# Mutating a nanobody against an EthD domain-containing protein

The target was an EthD domain-containing protein from Pseudomonadota.

Target sequence: MLAFCAYYEGQVKGSEAEFDAYIQEVHLPLVAKYPKLQQLRFLKGMTREGLPPKFYLTFELFFKDWDDFEVAKISAERQLAVEDALKLEAMFDGKIHHVVYEMQDIPVAE

Starting nanobody, numbered sequentially along the chain: QVQLVESGGGLVQAGGSLRLSCAASGSSSRILVMGWYRQAPGKQRELVAAIYGESTTIYADSVKGRFTLSRDNAKNTVYLQMNSLKPEDTAVYYCNVLADDTYWGQGTQVTVSS

The two are predicted to dock like this:
């Protein structure tokens, strides 16, 4: 299983509520159309012990393997989402980091 | 199907103004985002401005303060007022609409001479 993650490090230039709504209502629905995508998660960074999160938000795309990831990467659906991401970049002051992880579930104690 | 009709392009001198319009028509139920991208020869297409929801307006840094995007919801029309035009604003401007699908206009040429 592969997890492709985008980490938003920085701050929203304007309204956070409007930025969060745009991502969830416009951008992520485009990403949800990627071929071979198994799961899509949205993670909002939370204040912990009085400290702001290092990443404002993260979203995670899950694929079975590298072959499925490559199918999504070259898809028309991904091209539309990349073009829409220019709007996110215009609203965000910071960096967007991308990482691909090899993922394994670790059993937890009952 | 959504059809987009773009107008307002042309030739203008540096420091001048132009107003682009894009009217969306067809059987689309709800338009979520309307806006403009542009592409100069040999360059990648870039965002100019977009409007989302009731009043959320997004501008590229290169046009902020000079360009103003507005929307007439009753007519499903977006207007781009371009002031203080510079030669680097020369490009083909494409209307972009997100509704049930993503729609692009045919493009309108804007040329800013020195």
């Amino acid at each position: 299983m592969l997890a492709f993650c985008a980490y938003y490090e920085g701050q929203v230039k304007g309204s956070e509520a409007e930025f969060d709504a745009y991502i969830q209502e416009v951008h992520l629905p485009l990403v949800a159309k990627y071929p071979k995508l198994q799961q899509l998660r949205f993670l909002k960074g939370m204040t912990r012990e009085g400290l702001p999160p290092k990443f404002y938000l993260t979203f995670e795309l899950f694929f079975k393997d590298w072959d499925d990831f490559e199918v999504a990467k070259i898809s028309a659906e991904r091209q539309l989402a990349v073009e829409d991401a220019l709007k996110l970049e215009a609203m965000f002051d910071g960096k967007i980091h991308h990482v691909v992880y090899e993922m394994q579930d670790i059993p937890v104690a009952e | 199907q959504v059809q987009l009709v773009e107008s307002g392009g042309g030739l203008v001198q540096a420091g001048g103004s132009l107003r682009l319009s894009c009217a969306a028509s067809g059987s689309s139920s709800r338009i979520l985002v309307m806006g403009w991208y542009r592409q100069a020869p040999g360059k990648q297409r870039e965002l100019v401005a977009a409007i989302y929801g009731e009043s959320t307006t997004i501008y590229a840094d290169s046009v902020k303060g000079r360009f103003t995007l507005s929307r007439d919801n009753a007519k499903n029309t977006v207007y781009l007022q371009m002031n203080s035009l510079k030669p680097e604003d020369t490009a083909v401007y494409y209307c972009n609409v997100l509704a049930d699908d993503t729609y692009w206009g045919q493009g309108t040429q804007v040329t800013v001479s020195s």

All structures and binding outcomes here were computed, and none was tested by experiment.

## Design 1: Leu98Val

Upon Leu98Val, the complex was predicted to form more readily. In the binder's CDR3, leucine had packed against target Val26, which the shorter valine only grazed. Elsewhere, binder Leu32 gained packing on Val26 and binder Asn96 a hydrogen bond to target Lys87, while binder Thr56 lost its packing on target Glu18. The smaller side chain may have let its neighbors settle closer. This design became the parent sequence, the base for further mutations.

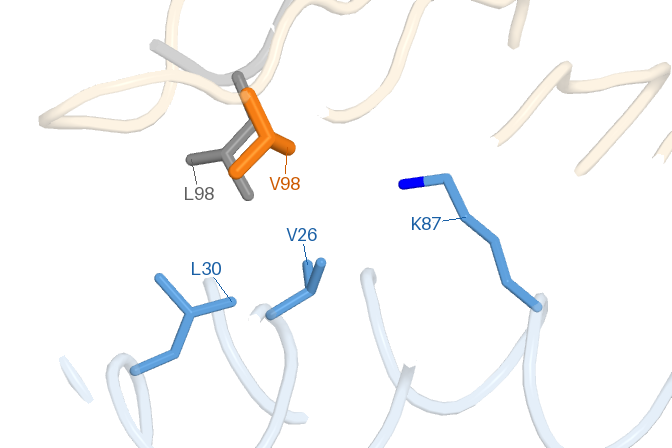
Leu98Val near target Val26, Leu30 and Lys87, with the old side chain gray, the new one orange and target residues blue. Only one of the repeated predictions is pictured each time, with dashes for its possible hydrogen bonds; the text counts only contacts that most of the models share.

## Design 2: Leu32Tyr

After Leu32Tyr, the binder showed a large loss in predicted affinity relative to the parent sequence. The CDR1 leucine had rested on target Val26, and the variant could not be placed reliably on the target. Tyrosine's larger, rigid ring probably fitted this small hydrophobic contact poorly.

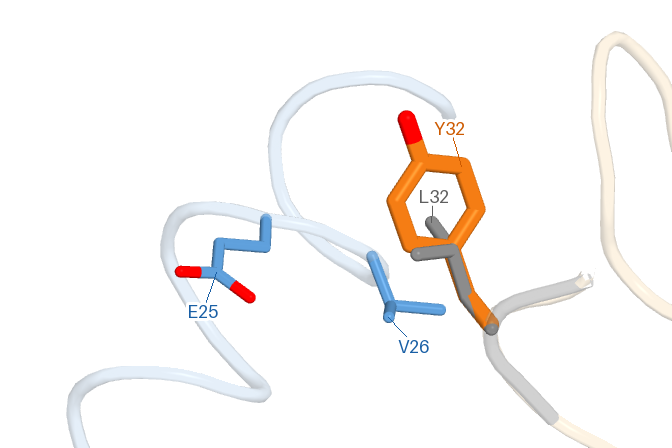
Leu32Tyr laid onto the parent's pose, near target Glu25 and Val26.

## Design 3: Tyr52Lys

The Tyr52Lys variant, set against the parent sequence, was a far weaker binder in the predictions. The CDR2 tyrosine had covered target Ala21, Tyr22 and Val26 and hydrogen-bonded to Glu25. With lysine, no dependable binding mode emerged. Despite the acidic target residues nearby, a flexible, charged chain was apparently a poor substitute for a ring on this helix face.

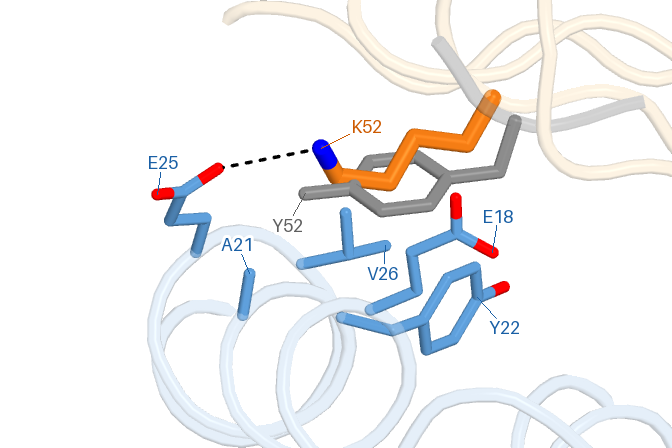
Tyr52Lys beside target Glu18, Ala21, Tyr22, Glu25 and Val26.

## Design 4: Val98Asp

In this binder, Val98Asp sharply reduced predicted binding. Valine had lightly touched target Val26, whereas the aspartate variant had no convincing placement. Putting a carboxylate beside a hydrophobic side chain probably cost it water without supplying a good replacement partner.

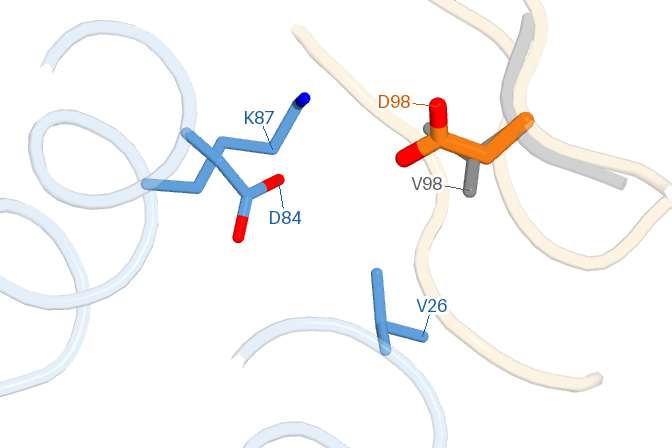
Val98Asp laid onto the parent's pose, near target Val26, Asp84 and Lys87.

## Design 5: Val33Ser

With Val33Ser, the nanobody was predicted to bind more loosely than the parent sequence. The CDR1 valine had packed against target Tyr22, Val26 and Lys87, but serine merely brushed Lys87. Binder Tyr37 lost its hydrogen bond to Lys87, and binder Thr102 its packing on target Leu80. New contacts from binder Tyr52 to the Tyr22 backbone and binder Ile58 to target Ala90 evidently did not compensate. Small, unbranched serine may have left the site underfilled.

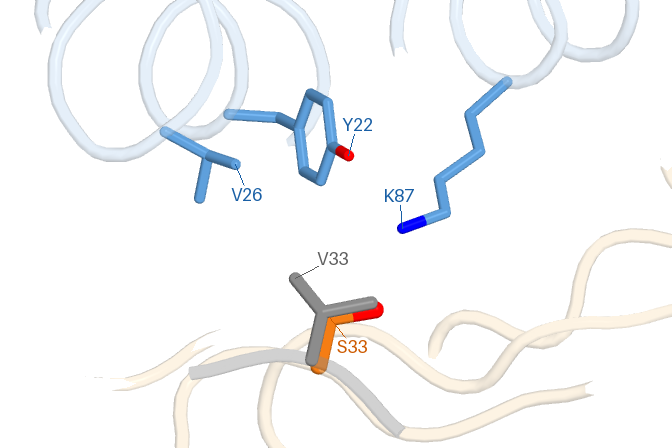
Val33Ser among target Tyr22, Val26 and Lys87.

## Design 6: Ser55Gly + Asp100Ser

Upon Ser55Gly + Asp100Ser, the modelled complex formed far less readily. In CDR2, Ser55 had hydrogen-bonded to target Glu18, and in CDR3, Asp100 had just reached target Lys33. The variant's position on the target was uncertain. Losing a hydroxyl, loosening a loop or removing a charge could each have mattered, and the pair could not be separated.

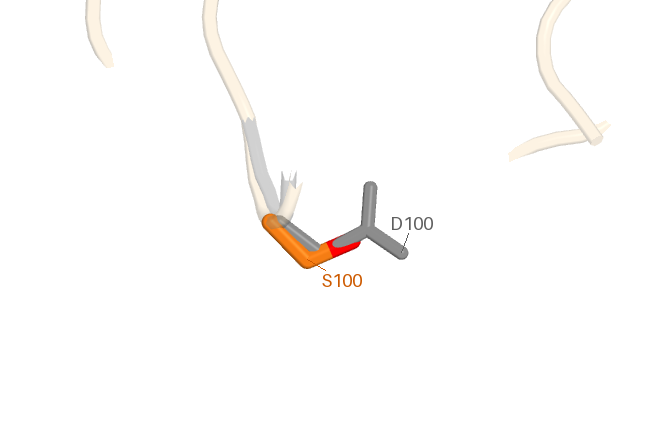
Asp100Ser laid onto the parent's pose, with no target residue close enough to be drawn.

## Design 7: Ile58Ser

After Ile58Ser, predicted affinity fell far below that of the parent sequence. The CDR2 isoleucine had packed on target Met91, and the serine variant found no reliable docking arrangement. A short, polar side chain presumably could not provide the hydrophobic surface that methionine packs against.

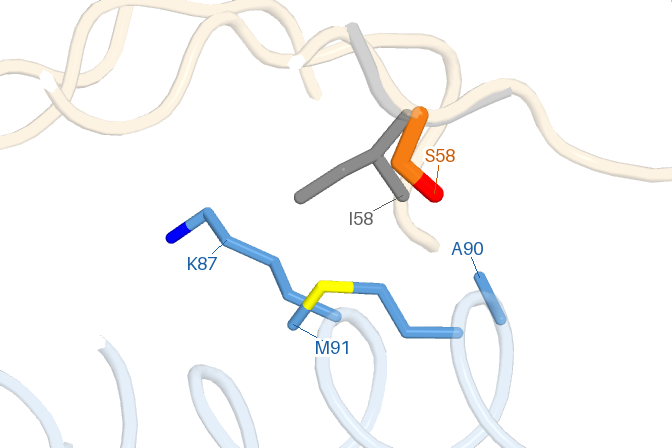
Ile58Ser laid onto the parent's pose, near target Lys87, Ala90 and Met91.

## Design 8: Val33Thr

The Val33Thr variant was a stronger predicted binder than the parent sequence. Threonine touched target Tyr22, Val26 and Lys87 more lightly than valine had, and binder Tyr37 lost its hydrogen bond to Lys87, so the contacts did not explain the gain. Unlike serine, threonine keeps valine's branched shape, which may be why a hydroxyl was tolerated here. This became the parent sequence, carrying Leu98Val + Val33Thr.

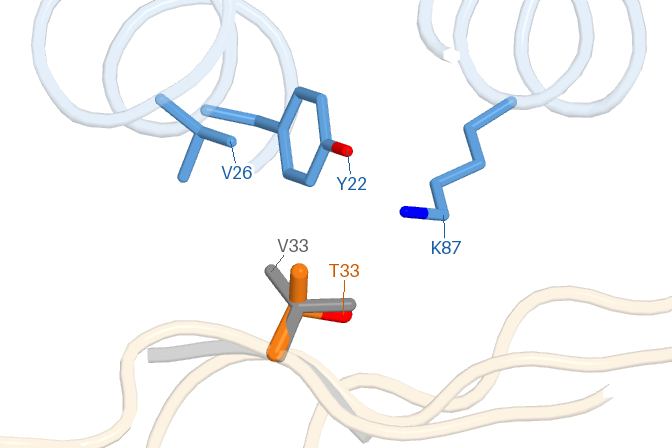
Val33Thr among target Tyr22, Val26 and Lys87.

## Design 9: Leu32Tyr + Gly53Ser

In this binder, Leu32Tyr + Gly53Ser greatly reduced predicted binding. Leu32 had packed on target Val26, while Gly53 in CDR2 had made no consistent contact. The variant could not be positioned with confidence. Leu32Tyr alone had done the same in design 2, so it was the likelier cause, and the effect of Gly53Ser remained unknown.

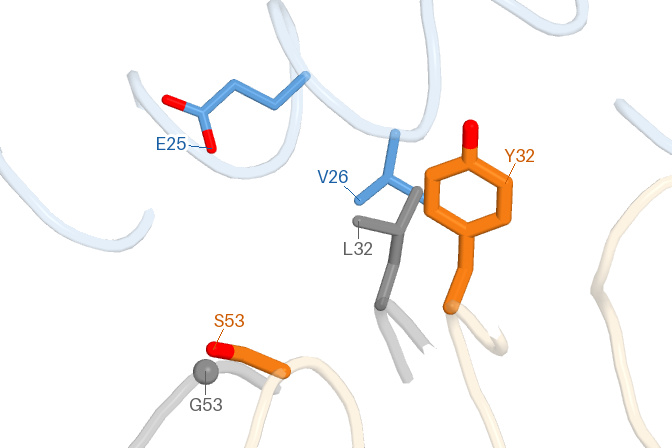
Leu32Tyr + Gly53Ser, with target Glu25 and Val26.

## Design 10: Ala50Gly

With Ala50Gly, the nanobody was expected to bind much more loosely. The CDR2 alanine had packed against target Lys87, whereas glycine made no lasting contact. The salt bridge from binder Asp61 to target Lys13 also disappeared. Lysine has a long hydrocarbon stem, and even one methyl group may have been important for packing against it or for steadying the binder's backbone.

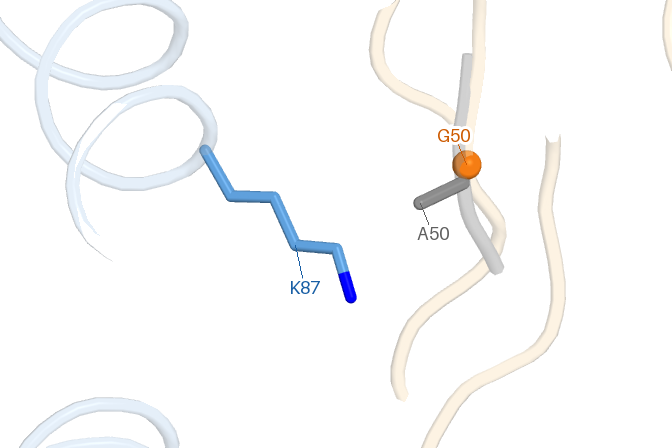
Ala50Gly beside target Lys87.

## Design 11: Tyr52Met

Upon Tyr52Met, the complex was predicted to form less readily. Tyrosine had packed on target Ala21, Tyr22 and Val26, with hydrogen bonds to Glu25 and the Ala21 backbone. Methionine kept Tyr22 but otherwise lay against target Lys87 and Met91.

Binder Thr33 and Ile58 gained packing on Tyr22 and target Ala90, respectively. However, binder Leu32 left Val26, binder Ala50 left Lys87, and the bridge from binder Asp61 to target Lys13 broke. Hydrophobicity alone seemed insufficient to hold the original arrangement.

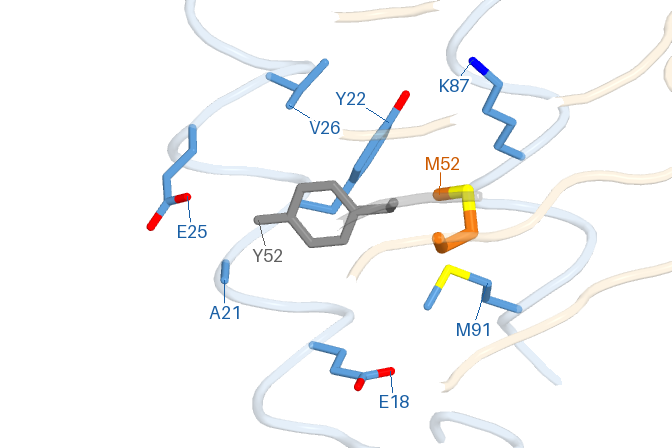
Tyr52Met with target Ala21, Tyr22, Glu25, Val26, Lys87 and Met91.

## Design 12: Leu32Tyr + Thr102Pro

After Leu32Tyr + Thr102Pro, the binder suffered a large loss in computed affinity. Leu32 had contacted target Val26, and Thr102 in CDR3 had contacted target Leu80. No trustworthy complex was obtained. Since Leu32Tyr had been disruptive by itself, this design said little about the proline.

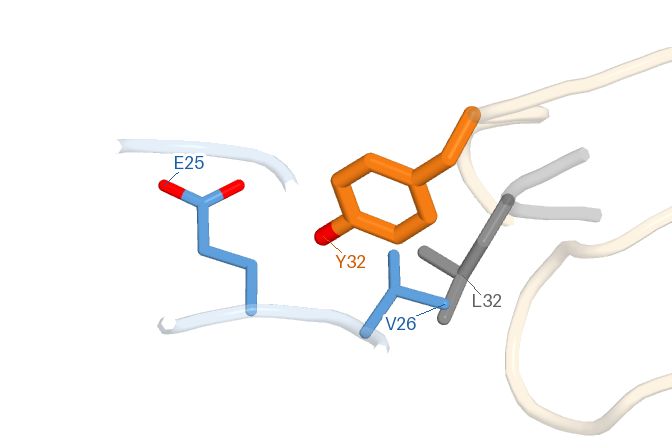
Leu32Tyr near target Glu25 and Val26.

## Design 13: Thr56Arg

The Thr56Arg variant, compared with the parent sequence, was a much weaker predicted binder. The CDR2 threonine had hydrogen-bonded to target Glu18, and arginine both packed on that residue and formed a salt bridge with it. But binder Tyr52 lost its packing and hydrogen bond to target Ala21. Accommodating the long arginine may have disturbed the neighboring ring, costing more than the charge pair returned.

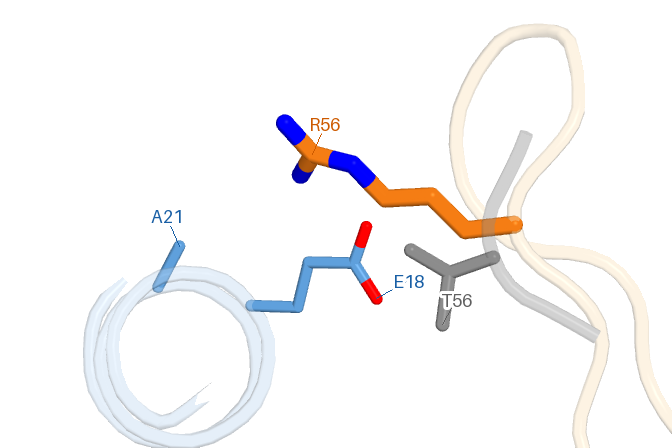
Thr56Arg beside target Glu18 and Ala21.

## Design 14: Tyr52Phe + Ile58Val

In this binder, Tyr52Phe + Ile58Val reduced predicted binding. Phenylalanine lacked tyrosine's hydrogen bonds and traded target Ala21 and Val26 for Lys87 and Met91, keeping Tyr22. Binder residue 58 moved from target Lys87 and Met91 to Ala90 and Met91.

Binder Thr33 gained packing on Tyr22, but binder Leu32, Tyr37 and Asp61 lost contacts with target Val26, Glu83 and Lys13, respectively. The shift resembled that of Tyr52Met, though neither mutation could be blamed alone.

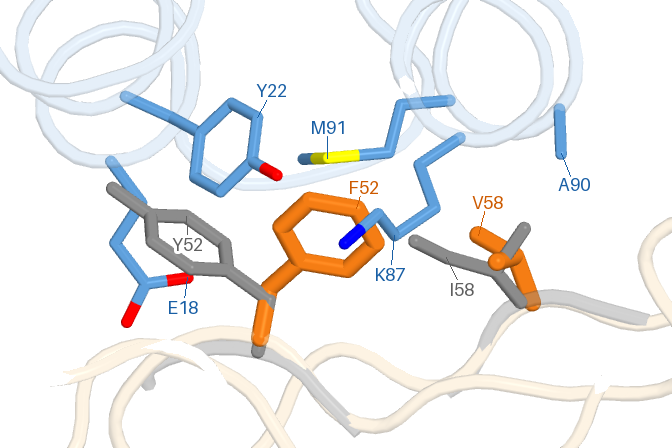
Tyr52Phe + Ile58Val, with the old binder laid onto the new pose, near target Tyr22, Lys87, Ala90 and Met91.

## Design 15: Tyr52Phe + Glu54Gly

With Tyr52Phe + Glu54Gly, modelled binding was looser than in the parent sequence. Phe52 again lay on target Tyr22, Lys87 and Met91, away from Ala21 and Val26. In CDR2, Glu54 had had no regular partner, whereas the glycine backbone hydrogen-bonded to target Glu18.

Binder Thr33 and Ile58 gained packing on Tyr22 and target Ala90, while binder Asp61 and Thr102 lost target Lys13 and Leu80. The new contacts apparently did not offset the losses, and each mutation's share was unresolved.

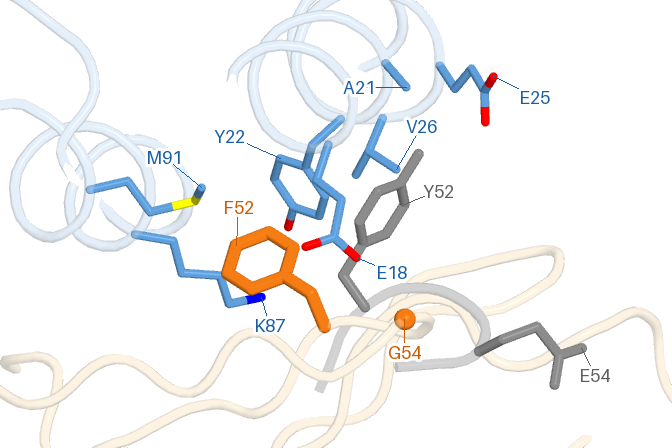
Tyr52Phe + Glu54Gly with target Glu18, Ala21, Tyr22, Val26, Lys87 and Met91.

## Design 16: Thr33Leu

Upon Thr33Leu, the predicted complex formed far less readily. Threonine had sat lightly against target Tyr22, Val26 and Lys87, and leucine left the binder without a well-defined placement. Taken with the serine and valine results, this suggested a tight space suited to a compact side chain branching close to the backbone.

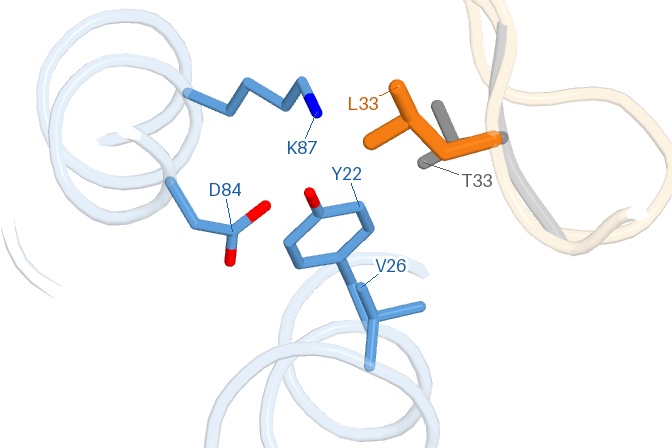
Thr33Leu laid onto the parent's pose, near target Tyr22, Val26, Asp84 and Lys87.

## Design 17: Tyr52Phe + Thr102Pro

After Tyr52Phe + Thr102Pro, the binder showed a gain in predicted affinity over the parent sequence. Phe52 gave up tyrosine's hydrogen bonds but this time stayed on target Ala21, Tyr22 and Val26. Pro102 kept threonine's contact with target Leu80 and added Leu30.

Proline's nonpolar ring suits a pair of leucines and may also have stiffened CDR3. Neither mutation was tested alone, so the gain belonged to the pair, and both entered the parent sequence.

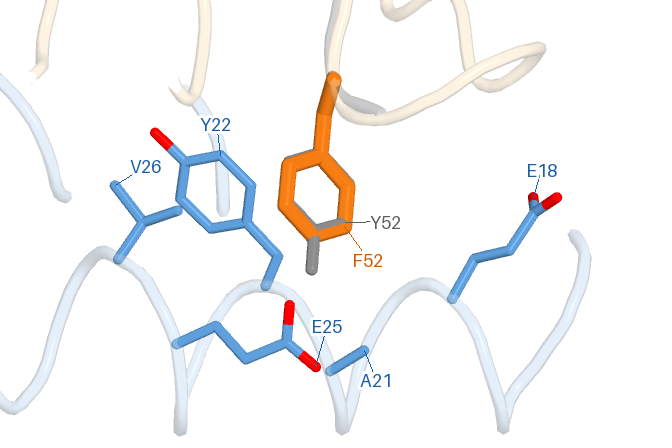
Tyr52Phe beside target Glu18, Ala21, Tyr22, Glu25 and Val26.

## Design 18: Ser55Pro

The Ser55Pro variant, set against the parent sequence, was a far weaker binder by prediction. Serine had grazed target Glu18, and proline made no stable contact. Binder Phe52 left target Ala21 and Val26 for Met91, while binder Ile58 gained packing on target Lys87. Proline's restricted backbone may have reshaped the CDR2 turn and displaced the ring.

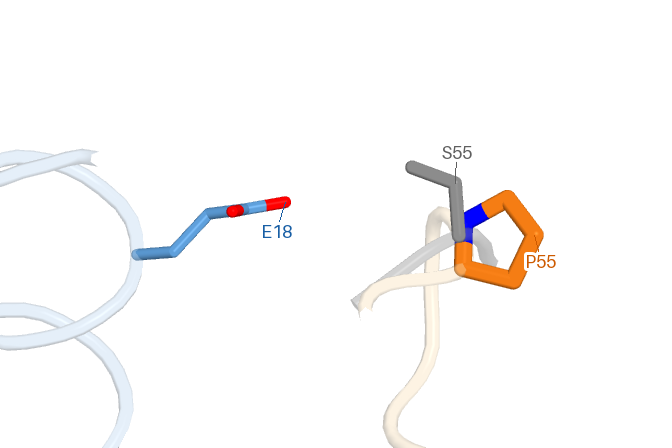
Ser55Pro near target Glu18.

## Design 19: Asn96Asp

In this binder, Asn96Asp severely reduced predicted binding. The CDR3 asparagine had hydrogen-bonded to target Lys87. Although aspartate might have paired with that lysine, the variant yielded no credible complex. The nearby target Glu83 and Asp84 may have repelled it, or the charge may have been too costly to bury.

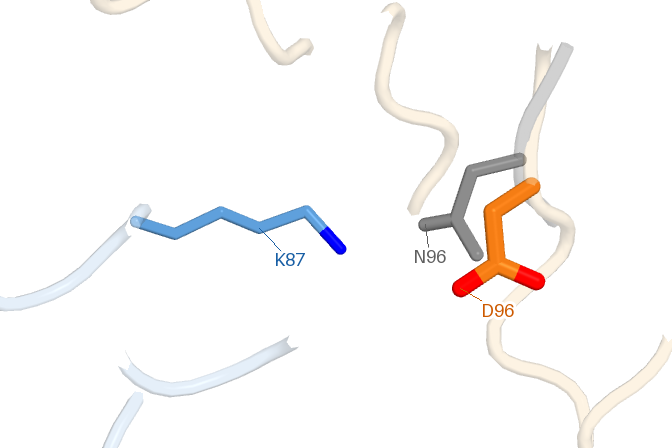
Asn96Asp laid onto the parent's pose, beside target Lys87.

## The final design

Design 17 was the best overall, carrying Val33Thr + Tyr52Phe + Leu98Val + Thr102Pro. It was predicted to bind far better than the starting nanobody, although its modelled interface was only moderately confident.

Final sequence: QVQLVESGGGLVQAGGSLRLSCAASGSSSRILTMGWYRQAPGKQRELVAAIFGESTTIYADSVKGRFTLSRDNAKNTVYLQMNSLKPEDTAVYYCNVVADDPYWGQGTQVTVSS

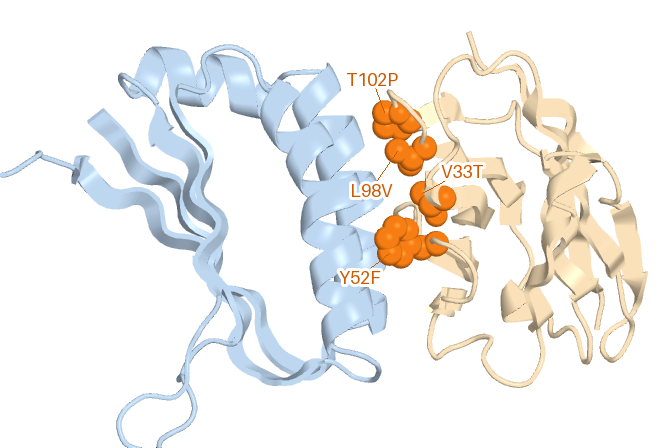
The whole final complex, with the target pale blue, the binder pale orange and side chains differing from the start as orange spheres.

## What the predictions favored

The predictions favored close hydrophobic packing across two helical stretches of the target. On one, target Ala21, Tyr22 and Val26 took an aromatic ring at binder position 52, with Leu32 and Val98 also meeting Val26. The ring's hydroxyl was dispensable alongside Pro102, which packed on target Leu30 and Leu80. Binder position 33 did best with compact, branched threonine.

On the other stretch, target Lys87 was surrounded by binder Ala50 and the framework residues Tyr37 and Leu47, with a hydrogen bond from neutral Asn96. Target Met91 favored a hydrophobic partner, binder Ile58, and target Glu18 suited the short, polar binder Thr56. Salt bridges joined binder Arg45, Asp61 and Asp101 to target Glu83, Lys13 and Lys33, though these binder positions were never varied.

The predictions disfavored extra bulk at binder positions 32 and 33, serine at 33 or 58, glycine at 50 and proline at 55. New charges at 52, 56, 96 and 98 all fared badly, even when a salt bridge formed. Designs in which residue 52 lost its hold on target Ala21 were consistently predicted to be weaker, whatever contacts they gained elsewhere.